Mutating a nanobody against an acyl carrier protein

The starting design is a 120-residue nanobody (VHH) that sits against an acidic stretch of its target, an acyl carrier protein from Rhodospirillales. Every structure and outcome here is a computed prediction, untested by experiment.

Target: MVQKTKAAETPELSQEDIQKIKKIIIERVWVDENEIIPEASLKDDLDFDSLDFIELIMVLEKDFRIHIDNEEMEDIQTVADLYEAVSIRLAQK

Starting nanobody: EVQLVESGGGLVQAGGSLRLSCAASGFNIGNHRTTWYRQAPGKEREWVAAISSGGHPRYADSVKGRFTISRDNSKNTVYLQMNSLKPEDTAVYYCNVKRKLFLGGYEQYWGQGTQVTVSS

Folding the sequences together gives this model.
């Protein structure tokens, strides 16, 4: 039995969109792409501080033309959570 | 003035253990991300393990459960404890530290590497 991550259960983002999100993450916090896995914690595994997270959200909102409100931001802790938030908002456009 | 010096490599039989050290000088290694990479002859450099600025370790699948990364701020040193070594672990091991710059961007520092050779 394999325990799935949240990313395996979220609406599918295109590979192009996933790569765009990963590139934005790397530009903010300088991690290796191999570390950007669905279960990785933005804060604990990828070294995001509060400013890094807010800047990440702002860039994603601009690049994807979506809005992520404060309540949604509180629920985003992992890469999988981030993918889910973006995917849901893209589906609502 | 900034240096990273790896040590602790050597020749070891399969199933053996080694502890690598990455000693920093010219800056405090705490509060920075330290990563171990390895490179075998003819292969690309491979990410092995990292310890985040806050001290959270991550491992490549190929070493998970056998290797442990740790940091001792009082000695300004990051360690890689390597247990149950396999011939496939034979490589030059490098440590890398990434430091976030005040005005944006980052610097990174590399050590010279330490050879690990695991015989069958």
């Amino acid at each position: 039995m394999v325990q799935k991550t949240k990313a395996a259960e979220t609406p599918e983002l295109s590979q192009e969109d996933i790569q765009k999100i990963k590139k934005i993450i790397i530009e903010r916090v300088w991690v290796d792409e191999n570390e950007i896995i669905p279960e990785a914690s933005l804060k604990d595994d990828l070294d995001f501080d509060s400013l890094d997270f807010i800047e990440l959200i702002m860039v994603l909102e601009k690049d994807f033309r979506i809005h992520i409100d404060n309540e949604e931001m509180e629920d985003i802790q992992t890469v999988a959570d981030l993918y889910e938030a973006v995917s849901i908002r893209l589906a609502q456009k | 003035e900034v240096q990273l010096v790896e040590s602790g490599g050597g020749l070891v039989q399969a199933g053996g253990s080694l502890r690598l050290s990455c000693a920093a000088s010219g800056f405090n290694i705490g509060n920075h991300r330290t990563t171990w990479y390895r490179q075998a002859p003819g292969k690309e450099r491979e990410w092995v393990a990292a310890i985040s600025s806050g001290g959270h370790p991550r491992y490549a699948d190929s070493v998970k459960g056998r290797f442990t990364i740790s940091r001792d701020n009082s000695k300004n040193t990051v360690y890689l404890q390597m247990n149950s070594l396999k011939p496939e672990d034979t490589a030059v091991y490098y440590c890398n530290v990434k430091r976030k710059l005040f005005l944006g961007g980052y610097e990174q520092y590399w050590g010279q590497g330490t050879q690990v050779t695991v015989s069958s």

Numbering is sequential along each chain, not by an antibody scheme. The binder's CDR1 residue R33 forms salt bridges with target E35 and D47. CDR2 lies along target D44, D45 and D47, framework residues Y37 and W47 meet target D32, and CDR3 reaches target W30 and D52. Each mutant is built on and compared with the reference, the best design so far.

1. Q: Besides its salt bridges, R33 touches target V31 and hydrogen-bonds to the target's D45 backbone. A50 in CDR2 grazes target E35, and Y106 in CDR3 rests on target W30. After R33N+A50L+Y106F, is the binder predicted to attach better?
A: No, far less well, and no reliable pose emerges. Asparagine lacks arginine's charge and reach, and leucine may crowd target E35, but the effects cannot be separated.

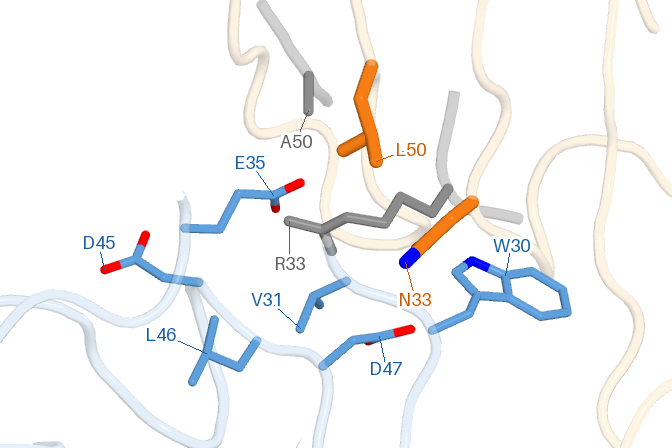
R33N and A50L near target V31, E35, D45 and D47, with old side chains gray, new ones orange and target residues blue. The close-ups each come from a single predicted structure, whose polar contacts are dashed; the discussion ignores those that don't recur across predictions.

2. Q: G54 in CDR2 brushes target D47, and Y106 lies against target W30. Predicted gain, loss or no change from G54M+Y106A?
A: No change, so the reference stays. M54 leans on target D44, and binder S52, H56 and K100 pick up contacts. A106 still touches target W30, suggesting that the aromatic ring is dispensable here.

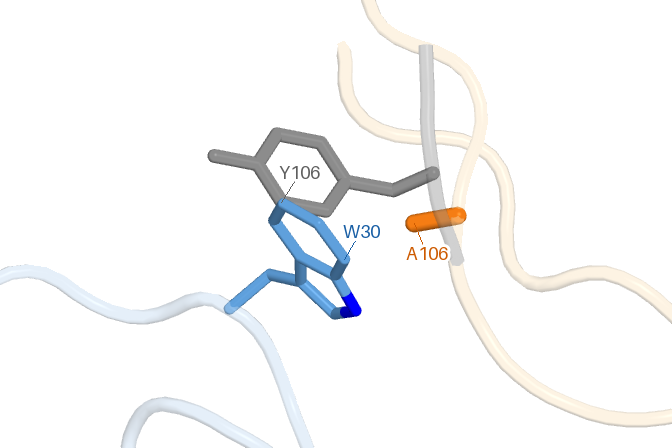
Y106A beside target W30.

3. Q: In CDR3, K100 forms a salt bridge with target D52, while G105 and E107 have no lasting contact. With K100R+G105D+E107D, would the modelled complex be more or less stable?
A: About equally stable, and the mutant is set aside. R100 pairs with target D49 as well as D52, without evident benefit. Both new aspartates stay clear of the target.

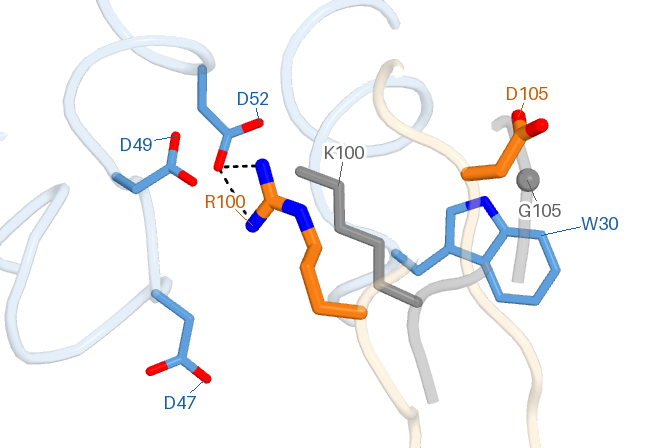
K100R and G105D with target W30, D47, D49 and D52.

4. Q: R58 in CDR2 lies against target I37 and D45, G105 is free, and Y106 touches target W30. Is R58L+G105T+Y106V predicted to hurt the interaction?
A: No, it probably stays the same, as does the reference. L58 contacts target E35, I37 and D45, V106 keeps target W30, and T105 remains free. Position 58 apparently can do without a positive charge.

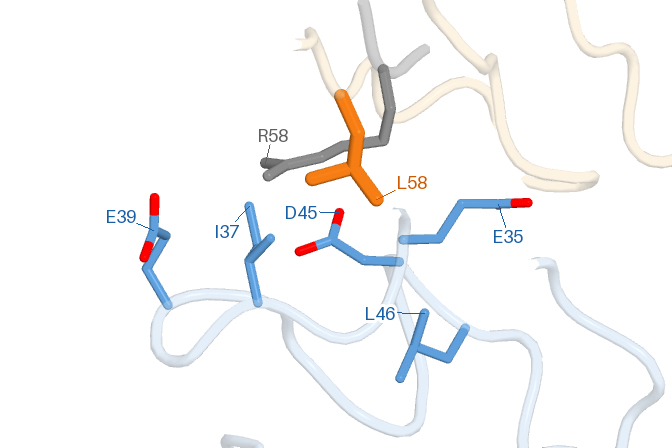
R58L near target E35, I37 and D45.

5. Q: S52 in CDR2 hydrogen-bonds to the target's D44 backbone, R58 meets target I37 and D45, and Y106 meets target W30. Rate the predicted effect of S52R+R58I+Y106W: helps, hurts or neutral?
A: Hurts badly, leaving no dependable placement. Arginine may be too bulky for serine's spot against the target backbone, although the other mutations could contribute.

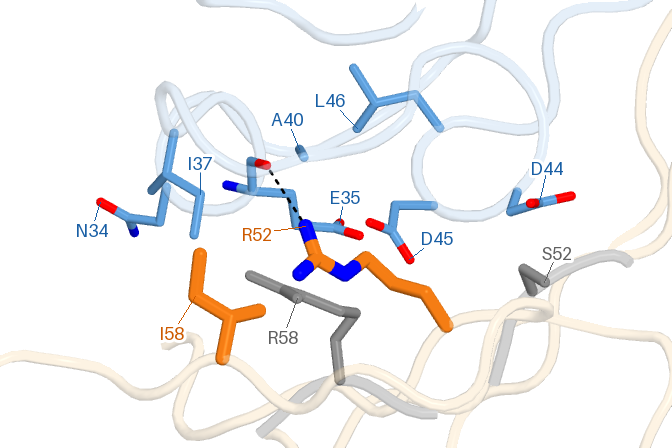
S52R and R58I near target I37, D44 and D45.

6. Q: A50 skims target E35, S53 in CDR2 hydrogen-bonds to target D47 through backbone and side chain, and Y106 touches target W30. What binding outcome would you predict for A50F+S53P+Y106L?
A: A steep decline, with the pose uncertain. Proline has neither a backbone NH nor a hydroxyl to offer target D47, and phenylalanine may not fit at 50. Either could explain it.

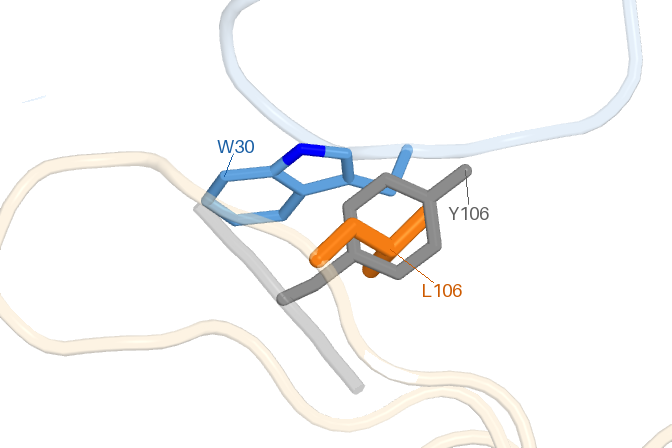
Y106L beside target W30, overlaid on the reference's pose.

7. Q: S53 holds target D47, K100 pairs with target D52, and G105 is free. Does S53G+K100R+G105S improve predicted attachment?
A: No, it is about as before, and the reference stands. G53 retains the backbone hydrogen bond, R100 retains the salt bridge, and S105 makes no lasting contact. The hydroxyl at 53 seems expendable.

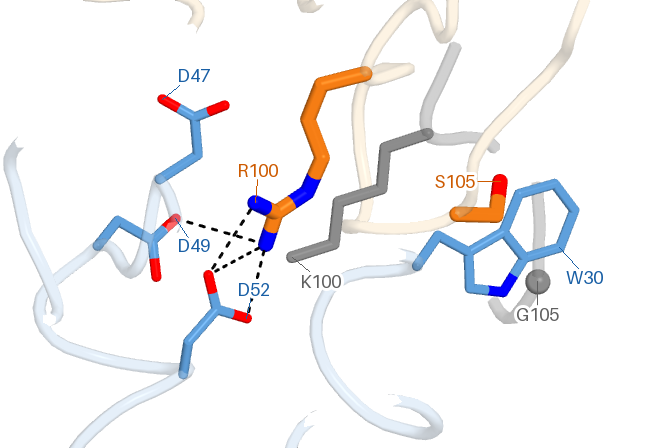
K100R and G105S with target W30, D47, D49 and D52.

8. Q: N28 in CDR1 stays off the target, and G54 only brushes target D47. Predicted gain, loss or no change from N28T+G54R?
A: Gain, and this becomes the reference. R54 lies along target K43 and D44 and forms a salt bridge with D44, despite K43's positive charge. T28 stays off the target, so the arginine is the likelier cause, though it is not tested alone.

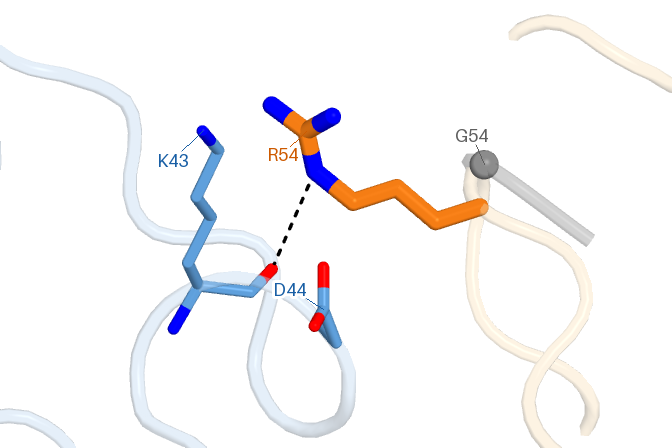
G54R beside target K43 and D44.

9. Q: A50 grazes target E35, R54 pairs with target D44, and Y106 rests on target W30. Would A50F+R54G+Y106R make the modelled complex more or less stable?
A: Much less stable, with no trustworthy pose. Glycine at 54 is tolerated in the starting design, so that reversal probably cannot explain it all. Bulk at 50 is again a suspect, alongside R106.

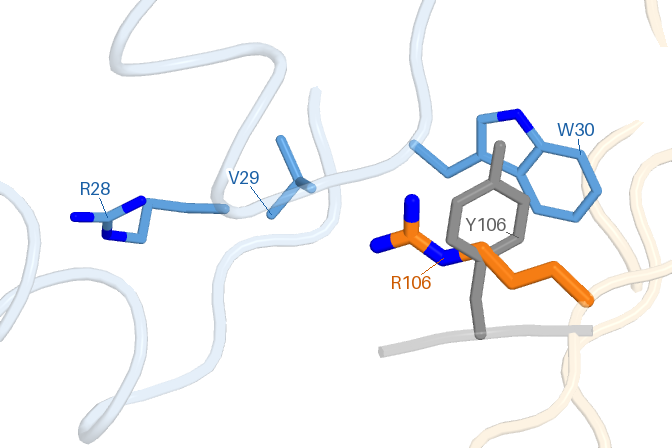
Y106R near target R28, V29 and W30.

10. Q: S52 bonds to the target's D44 backbone and touches its D45. R58 now only skims target E35, I37, E39 and D45, and Y106 meets target W30. Is S52N+R58I+Y106R predicted to hurt the interaction?
A: Yes, it likely does, and the mutant is dropped. N52 keeps the backbone bond and adds one to target D47, I58 touches target E35, and R106 reaches target W30 and the E27 backbone. However, binder K100 loses its salt bridges with target D49 and D52, which may outweigh the additions.

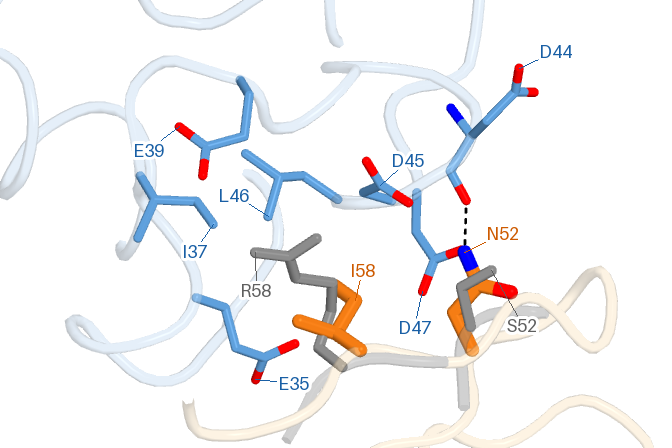
S52N and R58I near target E35, D44, D45 and D47.

11. Q: R58 skims the target around E35 and D45, K100 touches target W30 and pairs with its D49 and D52, and L103 in CDR3 is free. Rate R58L+K100R+L103S in the prediction: helps, hurts or neutral?
A: Helps, giving a new reference. L58 settles against target E35 and D45, and binder W47 and A50 gain contacts with that E35. R100 keeps target D52 and bonds to the target's R28 backbone, while S103 stays free. R58L and K100R each appear in earlier neutral mutants, so the benefit may depend on the combination or background.

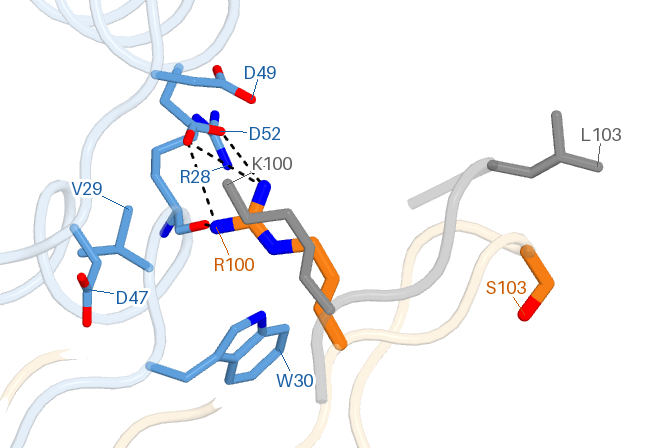
K100R and L103S with target R28, W30, D49 and D52.

12. Q: In CDR2, H56 lies against target D44 and D45, and P57 has no lasting contact. G105 brushes target W30. What would you predict for binding with H56G+P57A+G105D?
A: An improvement, and it is carried forward. G56 only grazes target D44 and D45, A57 brushes target D45, D105 is free, and binder Q108 gains contact with target W30. These contacts do not readily explain the gain; perhaps CDR2 settles more easily without the histidine and proline.

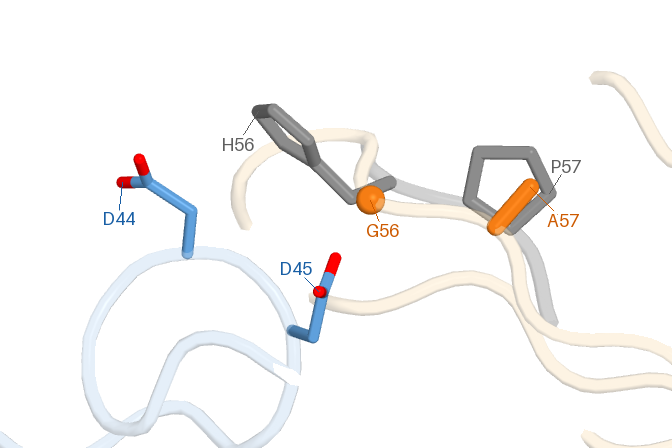
H56G and P57A beside target D44 and D45.

13. Q: R33 pairs with target E35 and D47, and G56 grazes target D44 and D45. Y106 now contacts target V29 and W30 and bonds to the V29 backbone. After R33H+G56Y+Y106E, is the binder predicted to attach better?
A: No, far less well, and its position becomes uncertain. Histidine is shorter than arginine and mostly uncharged, so it probably cannot sustain the salt bridges. Bulk at 56 or an acid at 106 may add to the damage.

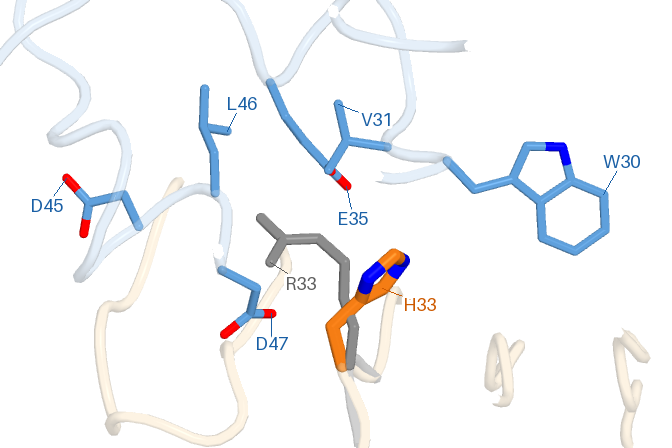
R33H near target E35, D45 and D47, overlaid on the reference's pose.

14. Q: N31 in CDR1 stays off the target, and K98 in CDR3 lies against target W30. Predicted gain, loss or no change from N31D+K98R?
A: No change, so neither is kept. R98 retains the contact and adds a hydrogen bond to the target's W30 backbone, while D31 stays clear. Either long, basic side chain seems to serve at 98.

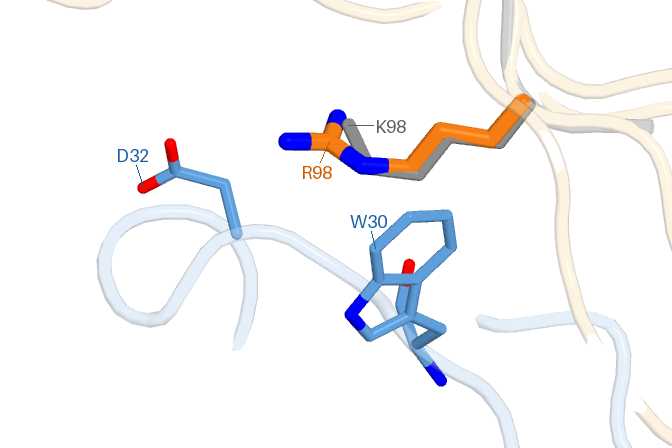
K98R near target W30 and D32.

15. Q: A50 now sits against target E35, A57 brushes target D45, and L58 contacts target E35, I37, A40 and D45. With A50V+A57L+L58E, would the modelled complex be more or less stable?
A: Far less stable, with no convincing pose. Glutamate at 58 would face the target's acids and could be repelled. Position 50 is also enlarged, as in other failed mutants, though never alone.

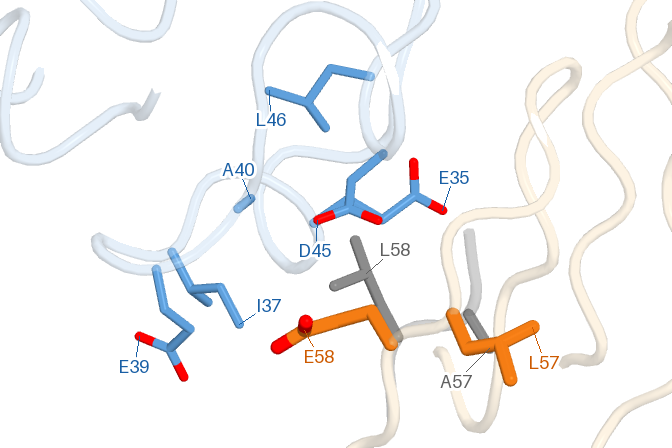
L58E and A57L near target E35, I37, A40 and D45, overlaid on the reference's pose.

16. Q: S52 bonds to the target's D44 backbone, R54 lies along target K43 and D44, and E107 skims target W30. Is S52R+R54D+E107V predicted to hurt the interaction?
A: Yes, severely, and no credible placement remains. Arginine may again overcrowd position 52, and D54 would put a negative charge beside target D44. Their shares are unresolved.

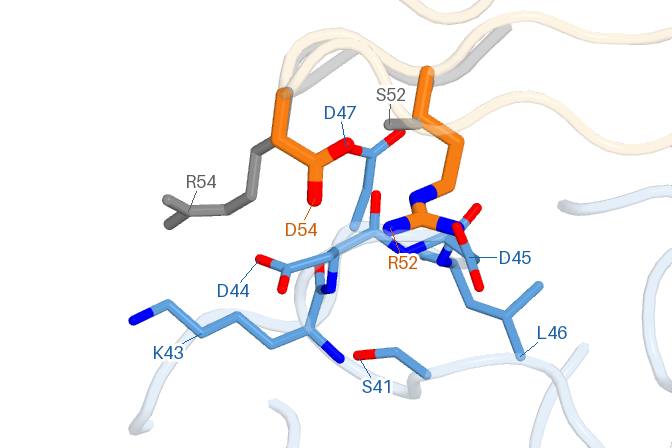
S52R and R54D near target K43, D44 and D45, overlaid on the reference's pose.

The best design is mutant 12, which carries N28T+G54R+H56G+P57A+R58L+K100R+L103S+G105D. It is predicted to bind far better than the starting design, with a confidently modelled interface.

Final nanobody: EVQLVESGGGLVQAGGSLRLSCAASGFTIGNHRTTWYRQAPGKEREWVAAISSRGGALYADSVKGRFTISRDNSKNTVYLQMNSLKPEDTAVYYCNVKRRLFSGDYEQYWGQGTQVTVSS

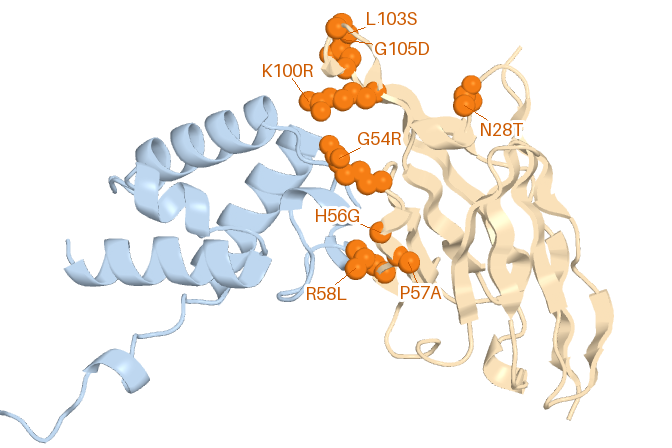
The whole final complex, with the target pale blue, the binder pale orange and side chains that differ from the start as orange spheres.

The predictions favor a binder that meets this target's acids with well-placed positive charges: R33 for target E35 and D47, arginine or lysine at 100 for target D52, and arginine at 54 beside target D44. In CDR2 they favor small residues, namely alanine at 50, serine at 52, serine or glycine at 53 and glycine at 56, with leucine at 58 against target E35, I37 and D45. Binder Y37 and W47, never varied, hold target D32, while a long basic residue at 98 and a more forgiving position 106 cover target W30.

The predictions argue against replacing R33, enlarging 50 or 52, and placing proline at 53, isoleucine at 58, or acids at 54 or 58. Each warning comes from mutants with several changes, so it marks a suspect rather than a proven cause.